The target was the phosphohistidine phosphatase SixA, with this sequence: MQLTLIRHGEASPAVHGKDETRPLTERGHMQAQQTAEYLKDLIRPDVFVVSPLVRAQETLAHLQHYFKDVPVMVCNKIKPDDDAGQAVDWLSQLPYESVVVVCHMNVVAHIASLLTSEPFHPYALAEARIYEQAVIATGLSTQLKSFIPNA

The starting design was an 89-residue minibinder: MKRKLLQRVEENGSTLDVYENKKNPKEIFARMRYGGRIIYFVVPKYSQLLLVRLFKLMVEANLPIEAEEKISLSEFTDLIAKEYRRKKQ

Predicted structure:
């Protein structure tokens, strides 16, 4: 099965401490669009998984331009400071062959580190990494490809 | 008297039987027969699919798993990952 992990694009600063609603910048939209365009011919998503935060959902919208009729699940275990182990446990239960996740630093990089048993490596804005594994669990994944947008 | 069987998975002569846990409904009980051993699990109900997938991976890859009669899902995952990486080297 395949797992694609994506960090959201550049987001505007929080106003009055409302991090949850920070939108993408214009550059963030360009980054997300470039990542979606890179992925359009490389993946065949069965489900999108997205954090409840606006910047992740806006990043996902660029993927939805290329991938129609794909169900979306909102996951409350992939916010920036959530525990990566709990996120992996939640993802492991999904009954799909191709899962695409849009979430955040640092949790996305901790998830990738757990899945591969490799050292922590930060994600760039809107970076995508494609993983292959028989099972989503600690130490069972191999990275197939990665992409960092240049916007 | 028998626990309610929720799922039976058979792979290459090995079996995983998943039972309802009436005492703790948020958990399941499982019995795995592999390599002449019987291994028991008590895991969260939401982890049933993960347990089935790990079992299938272990059997399909013919992994040499040495485990206590009863282990946690976390311990089983770690054993699978360790032996799987050794086979890929």
């Amino acid at each position: 099965m395949q797992l694609t992990l994506i960090r959201h694009g550049e987001a505007s600063p929080a106003v009055h401490g409302k991090d949850e609603t920070r939108p993408l910048t214009e550059r963030g939209h360009m980054q997300a669009q470039q990542t979606a365009e890179y992925l359009k011919d490389l993946i065949r998503p069965d489900v999108f998984v997205v954090s409840p935060l606006v910047r992740a959902q806006e990043t996902l919208a660029h993927l939805q331009h290329y991938f129609k009729d794909v169900p979306v699940m909102v996951c409350n275990k992939i916010k920036p400071d959530d525990d990566a182990g709990q996120a992996v446990d939640w993802l492991s239960q999904l009954p799909y062959e191709s899962v695409v996740v849009v979430c955040h630093m640092n949790v996305v990089a901790h998830i990738a580190s757990l899945l591969t048993s490799e050292p922590f490596h930060p994600y760039a804005l809107a970076e995508a990494r494609i993983y292959e594994q028989a099972v989503i669990a600690t130490g069972l994944s191999t990275q197939l490809k990665s992409f960092i947008p240049n916007a | 008297m028998k626990r309610k069987l929720l799922q039976r998975v058979e792979e290459n002569g090995s079996t995983l039987d998943v039972y309802e846990n009436k005492k703790n409904p948020k958990e399941i009980f499982a019995r795995m027969r592999y390599g002449g051993r019987i291994i028991y699990f008590v895991v969260p109900k939401y982890s049933q699919l993960l347990l089935v997938r790990l079992f299938k991976l272990m059997v399909e890859a013919n992994l040499p798993i040495e485990a206590e009669e009863k282990i946690s899902l976390s311990e089983f995952t770690d054993l699978i990952a360790k032996e799987y990486r050794r086979k890929k080297q």

The site combined a helical patch of SixA, around Ser92 and Gln93, with the loop following it and a largely nonpolar loop running from Ala134 to Leu140. All structures and changes in binding described here were predicted by computation, and none was measured.

From the binder's first helix, Tyr46, Leu49, Leu50 and Leu54 rested against the target's Gln93, Pro95, Ser92 and Val135, respectively. Binder Arg53 hydrogen-bonded to the backbone of target Leu94, and binder Leu57 lay across target Ala134 and Leu140. From the binder's second helix, Ala81 and Tyr84 also met target Leu140, while Arg85 hydrogen-bonded to the backbone of target Gly139. Each variant was built on the best design so far, called the reference, and compared with it.

Once leucine 50 to proline and arginine 53 to serine were in the binder's sequence, predicted affinity was lower. The original side chains had engaged target Ser92 and Leu94, whereas the variant could not be placed reliably on SixA. Proline may have disturbed the helix, and serine lacks arginine's reach, but the two effects could not be separated.

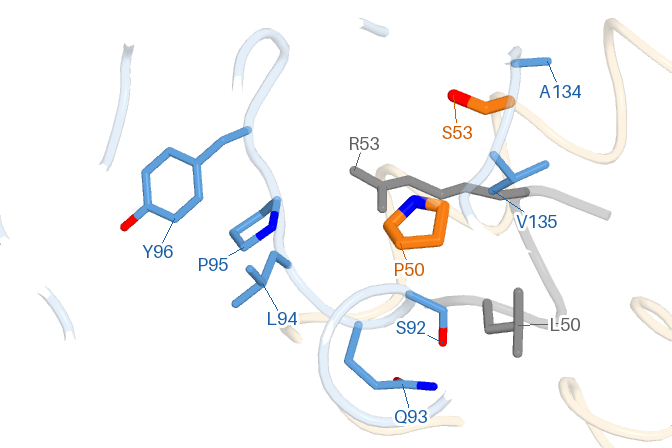
Leucine 50 to proline and arginine 53 to serine, with old side chains in gray, new ones in orange and target residues, including Ser92 and Leu94, in blue. Only one of the repeated predictions is pictured each time, with dashes for its possible hydrogen bonds; the description keeps to bonds found in a majority of the models.

The variant with leucine 57 to arginine and alanine 81 to tyrosine was expected to bind more weakly than the reference. Both original residues had leaned on target Leu140, and no dependable complex emerged without them. Either a charge or a large ring could plausibly have upset that nonpolar contact.

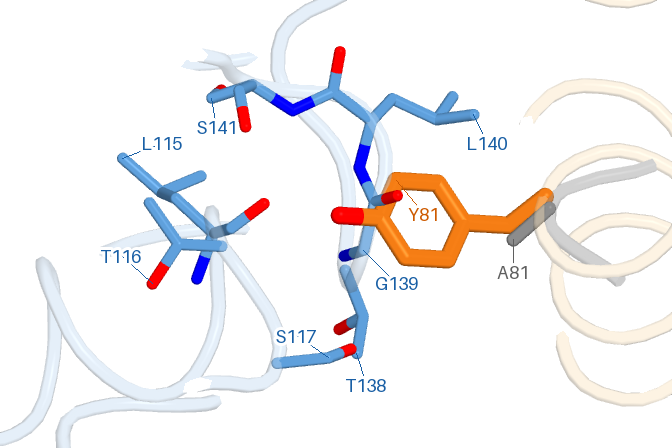
Alanine 81 to tyrosine, laid onto the earlier design's pose, near target Ser117, Thr138, Gly139 and Leu140.

In the model, arginine 53 to isoleucine with alanine 81 to glycine appeared to leave the design worse at binding. Its position on SixA became uncertain. Isoleucine's side chain cannot hydrogen-bond to target Leu94, while glycine removed the methyl group facing target Leu140 and tends to loosen helices, so either could have contributed.

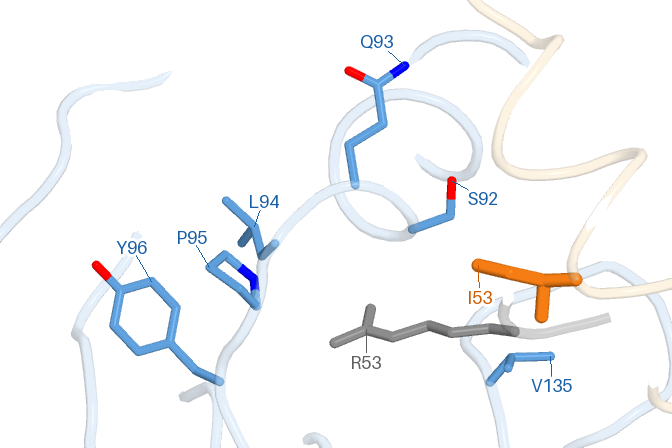
Arginine 53 to isoleucine, with target Ser92 through Tyr96 and Val135.

Set against the reference, the variant with leucine 50 to glutamate and leucine 57 to glycine was a weaker predicted binder. The leucines had covered target Ser92, Ala134 and Leu140, and no trustworthy arrangement was found for their replacements. The first helix had probably given up too much nonpolar surface.

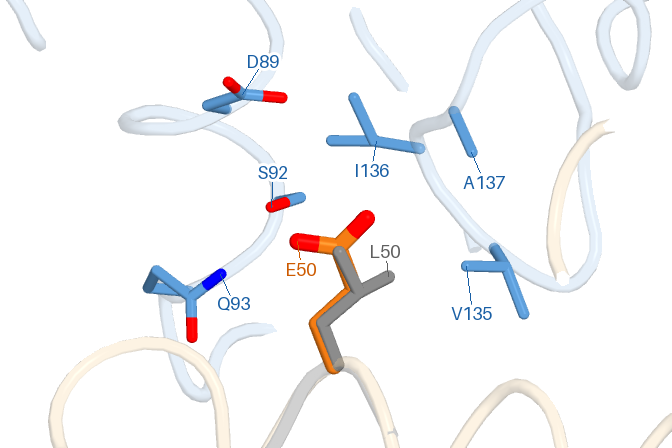
Leucine 50 to glutamate, superimposed on the earlier design's pose, near target Asp89, Ser92, Gln93 and Val135.

Applied alone, arginine 53 to leucine disfavored binding in the calculation. The arginine had bonded to the backbone of target Leu94, but the leucine variant had no well-defined place on SixA. Since leucine suits a helix, the missing polar tip seemed a likelier cause than damage to the fold.

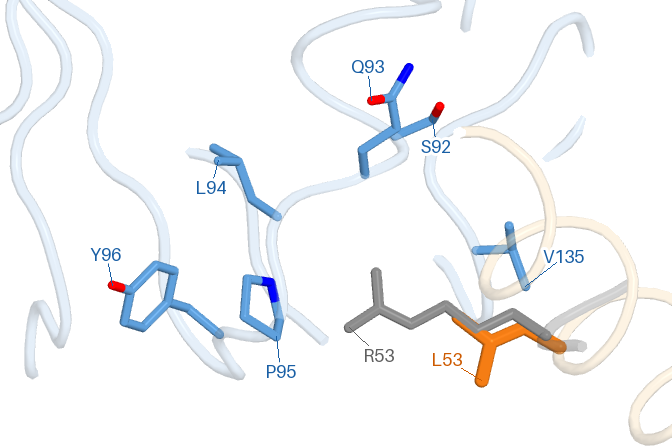
Arginine 53 to leucine, beside target Leu94, Pro95, Tyr96 and Val135.

Carrying leucine 57 to methionine, the design was probably a weaker binder than the reference, according to the prediction. Even this conservative replacement left the docking unresolved. The patch formed by target Ala134 and Leu140 may have needed leucine's branched shape as well as its hydrophobicity. The starting design remained the reference.

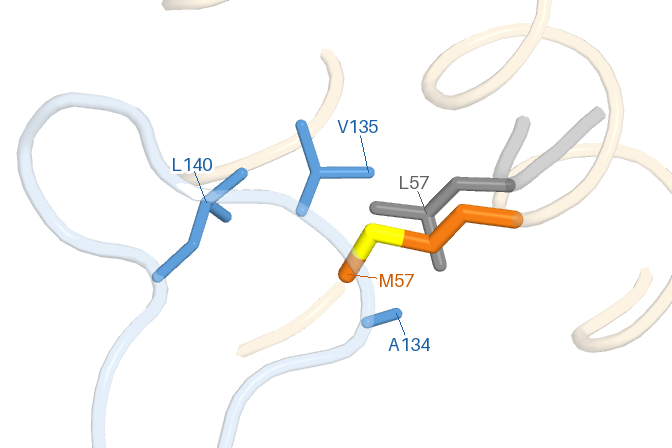
Leucine 57 to methionine, with target Ala134, Val135 and Leu140.

With tyrosine 46 to serine in the sequence, computed affinity was higher, and this variant became the reference. The tyrosine had lain against target Gln93, which the serine only grazed, and binder Arg85 gained a contact with target Ser117. Removing the ring may have let the binder settle differently, since the reduced local contact did not itself explain the gain.

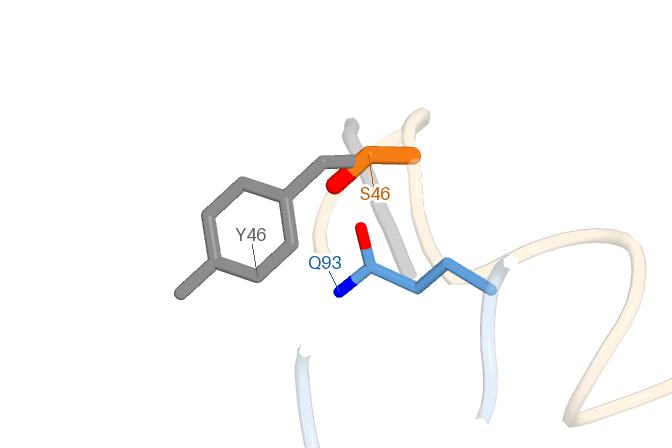
Tyrosine 46 to serine, next to target Gln93.

The alanine 81 to isoleucine variant was expected to bind far more weakly than the new reference. The alanine had been tucked against target Gly139 and Leu140, and with isoleucine the complex could not be modelled with confidence. There was probably too little room for a branched side chain where the second helix approached this loop.

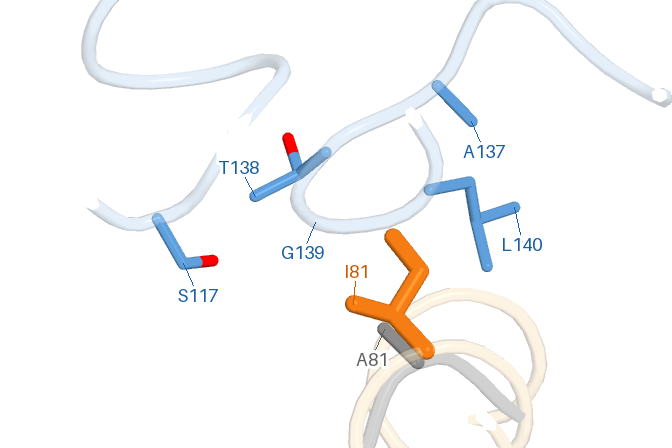
Alanine 81 to isoleucine, laid onto the earlier design's pose, with target Ser117 and Ala137 through Leu140.

In the model, asparagine 62 to aspartate appeared to leave binding no better or worse, and it was not kept. Neither residue made a persistent contact with SixA from this binder loop. Binder Arg85 lost its contact with target Ser117, which suggested that this contact mattered little by itself.

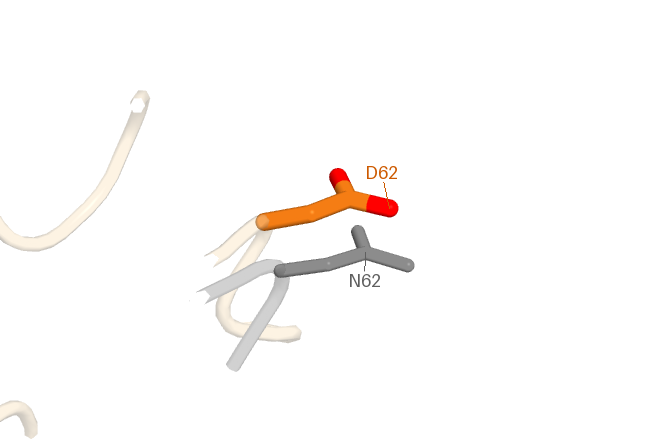
Asparagine 62 to aspartate, with no target residue close enough to be drawn.

The variant combining leucine 49 to arginine with leucine 57 to phenylalanine was a much weaker predicted binder than the reference. Binder Leu49 had rested on target Pro95, and binder Leu57 on target Ala134, Val135 and Leu140. No reliable new contacts could be read, so added charge at one position and added bulk at the other both remained possible causes.

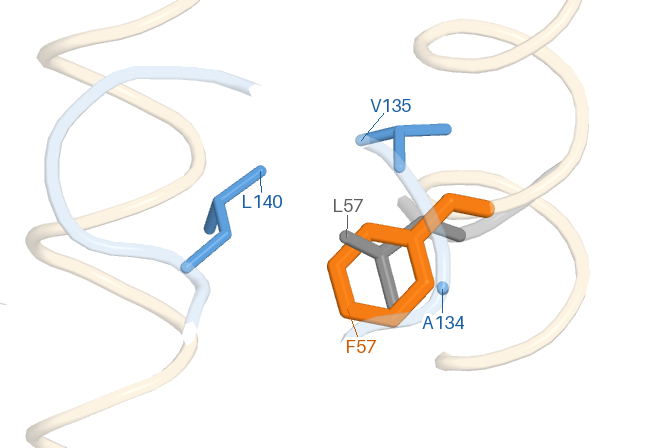
Leucine 57 to phenylalanine, facing target Ala134, Val135 and Leu140.

Applied together, leucine 49 to tryptophan and tyrosine 84 to methionine strongly disfavored modelled binding. The original residues had met target Pro95 and Leu140, respectively, and the variant found no convincing orientation. Both new residues were hydrophobic, which pointed to a mismatch of shape at one or both positions.

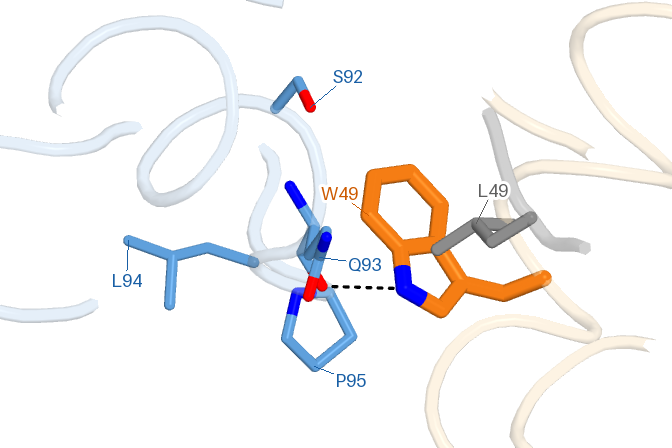
Leucine 49 to tryptophan, with target Ser92 through Pro95.

Carrying serine 47 to histidine, the design was predicted to be a far stronger binder, and it became the reference. The serine, on the first helix, had only brushed target Gln93. The histidine lay against both Asp89 and Gln93 of the target and hydrogen-bonded to each. Its ring offers a flat face together with hydrogen-bonding nitrogens, which apparently suited these polar side chains a helical turn apart.

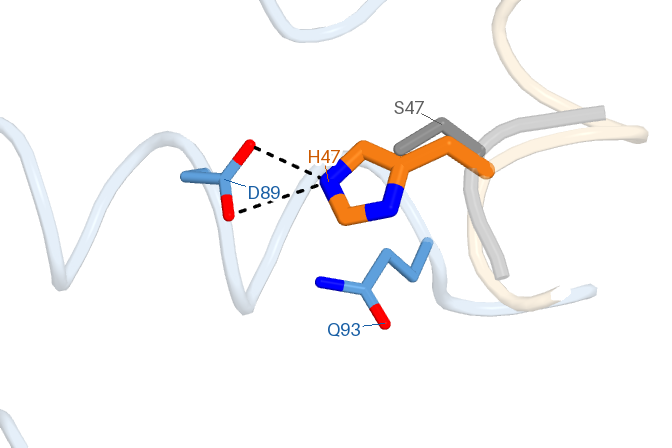
Serine 47 to histidine, beside target Asp89 and Gln93.

Once valine 59 to alanine and alanine 81 to serine were added, predicted affinity rose, and both were carried forward. Position 59, on the first helix, had no lasting target contact before or after. Where binder Ala81 had touched target Leu140, serine hydrogen-bonded to the backbone of target Thr138. Binder Arg85 also settled against target Gly139, and binder Lys88 gained a hydrogen bond to target Thr142. A small hydroxyl reaching the loop backbone was an attractive explanation, but neither replacement was tested alone.

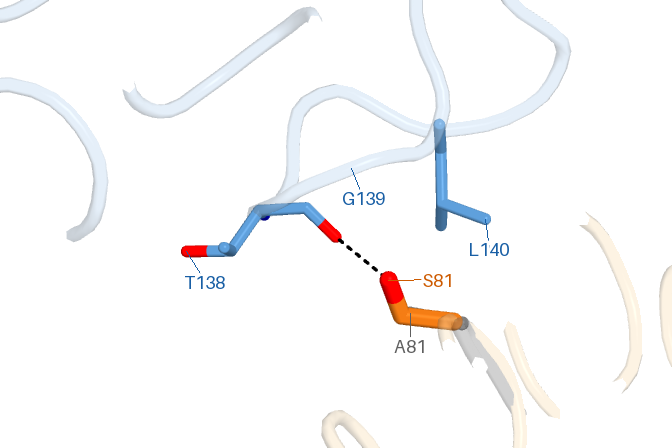
Alanine 81 to serine, with target Thr138, Gly139 and Leu140.

The variant with proline 44 to serine and threonine 77 to isoleucine was expected to bind more tightly, and it became the reference. Position 44, in a binder strand, made no sustained contact with SixA in either form. On the second helix, Thr77 had skimmed target Ala137, and isoleucine lightly touched target Thr138 as well. Binder Ser46 gained a hydrogen bond to target Gln93. These modest changes did not reveal which replacement was responsible.

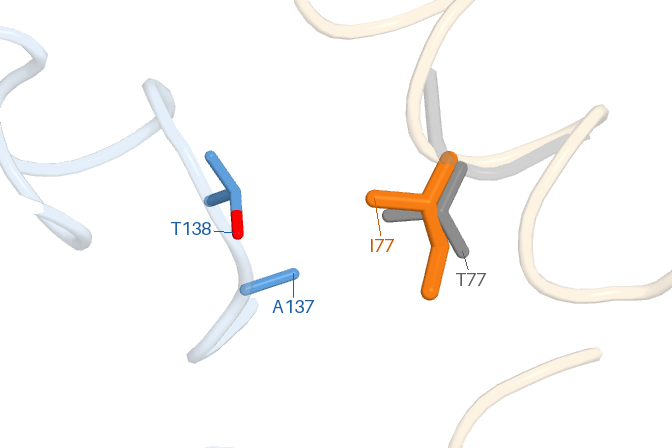
Threonine 77 to isoleucine, near target Ala137 and Thr138.

In the model, serine 46 to glycine appeared to leave binding about the same, so serine stayed. The hydrogen bond to target Gln93 gave way to a glancing contact, implying that the bond was worth little. Together with the earlier removal of tyrosine, this suggested that small size mattered most here.

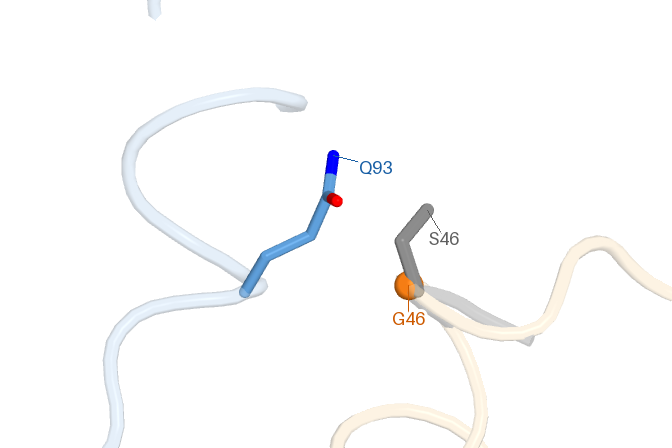
Serine 46 to glycine, next to target Gln93.

Set against the reference, the variant with leucine 57 to alanine and lysine 88 to arginine was a far weaker predicted binder. Leucine had fitted against target Ala134, Val135 and Leu140, whereas alanine scarcely reached the first two. Position 88, on the second helix, exchanged its hydrogen bond with target Thr142 for one to the backbone of target Ser141. Binder Ile77 sat more firmly on target Ala137, but binder Arg53 and Arg85 lost touch with target Met1 and Ser117, respectively. The uncovered nonpolar patch was a plausible cause, although the arginine could have shared in the loss.

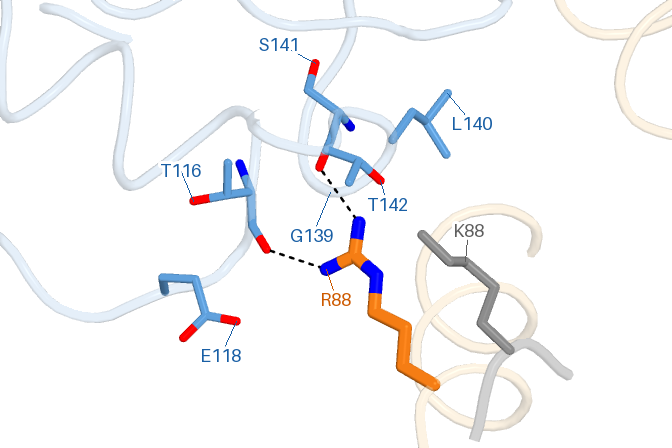
Lysine 88 to arginine, among target residues including Glu118, Ser141 and Thr142.

Applied to the reference, leucine 50 to tyrosine with arginine 53 to lysine sharply disfavored computed binding. Binder Leu50 had sat on target Ser92. By this stage binder Arg53 lay against target Met1 and Val135 and formed a salt bridge with target Glu97, besides its backbone hydrogen bond. The variant's placement was unreliable. Lysine kept the charge without arginine's broad hydrogen-bonding group, and tyrosine added bulk, so either might have spoiled the fit.

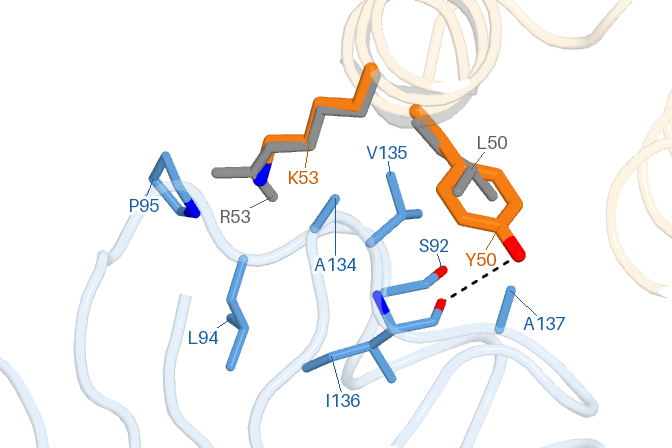
Leucine 50 to tyrosine and arginine 53 to lysine, near target Ser92, Leu94, Pro95 and Val135.

Carrying arginine 53 to isoleucine alone, the design was predicted to be a much weaker binder than the reference. No credible bound arrangement emerged. Isoleucine could supply neither the hydrogen bond to target Leu94 nor the salt bridge to target Glu97, and, as with leucine earlier, nonpolar bulk seemed a poor substitute.

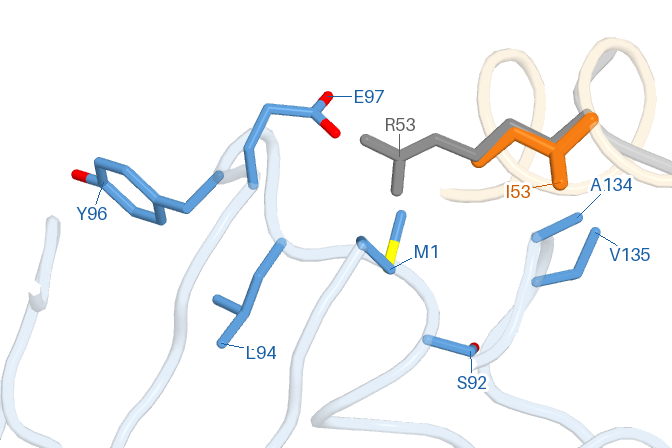
Arginine 53 to isoleucine, overlaid on the earlier design's pose, with target Met1, Leu94, Glu97 and Val135.

With histidine 47 to arginine and serine 81 to phenylalanine in the sequence, predicted affinity was far lower. Histidine had bonded to target Asp89 and Gln93, and serine to the backbone of target Thr138, but the variant could not be seated with any certainty. Crowding by phenylalanine would agree with the result for isoleucine at position 81, though the effect of arginine alone remained unknown.

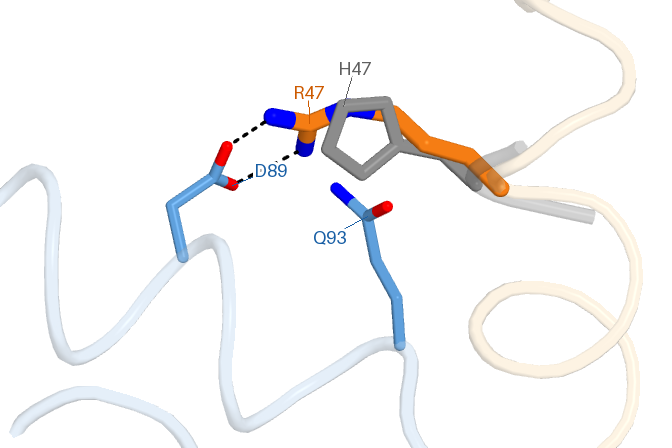
Histidine 47 to arginine, beside target Asp89 and Gln93.

The best design overall carried proline 44 to serine, tyrosine 46 to serine, serine 47 to histidine, valine 59 to alanine, threonine 77 to isoleucine and alanine 81 to serine. It was predicted to bind far better than the starting design, through a confidently modelled interface, and had this sequence: MKRKLLQRVEENGSTLDVYENKKNPKEIFARMRYGGRIIYFVVSKSHQLLLVRLFKLMAEANLPIEAEEKISLSEFIDLISKEYRRKKQ

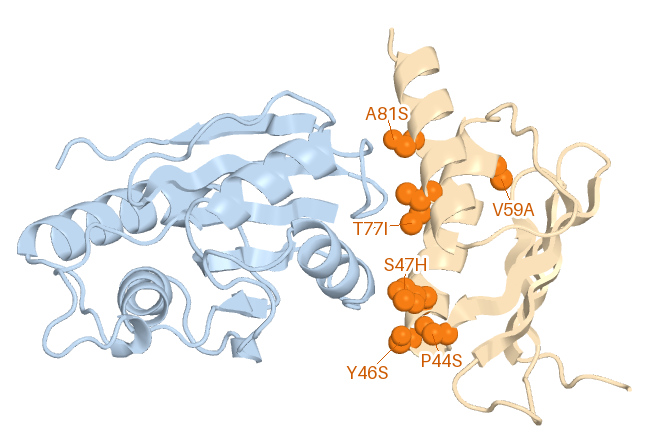
The whole final complex, with the target in pale blue, the binder in pale orange and the side chains that differ from the start as orange spheres.

What the predictions favored against SixA was a closely fitted nonpolar surface supported by well-placed polar groups. On the binder's first helix, leucines at 49, 50, 54 and 57 covered target Pro95, Ser92 and the patch of Ala134, Val135 and Leu140. The evidence was clearest at 57, where even methionine fell short; 49 and 50 changed only alongside other positions, and 54 was never varied. The same helix did best with arginine at 53, reaching the target's Leu94 backbone and Glu97, histidine at 47, engaging target Asp89 and Gln93, and a small residue at 46.

On the second helix, the favored designs kept position 81 small, with serine able to bond to the backbone of target Thr138. Binder Tyr84, Arg85 and Lys88 completed the interface against target Leu140, Ser117 and Thr142, respectively, although their separate contributions were not established. The predictions argued against a bulky residue at 81, tyrosine at 46, a nonpolar substitute for arginine at 53, and giving up leucine at 57.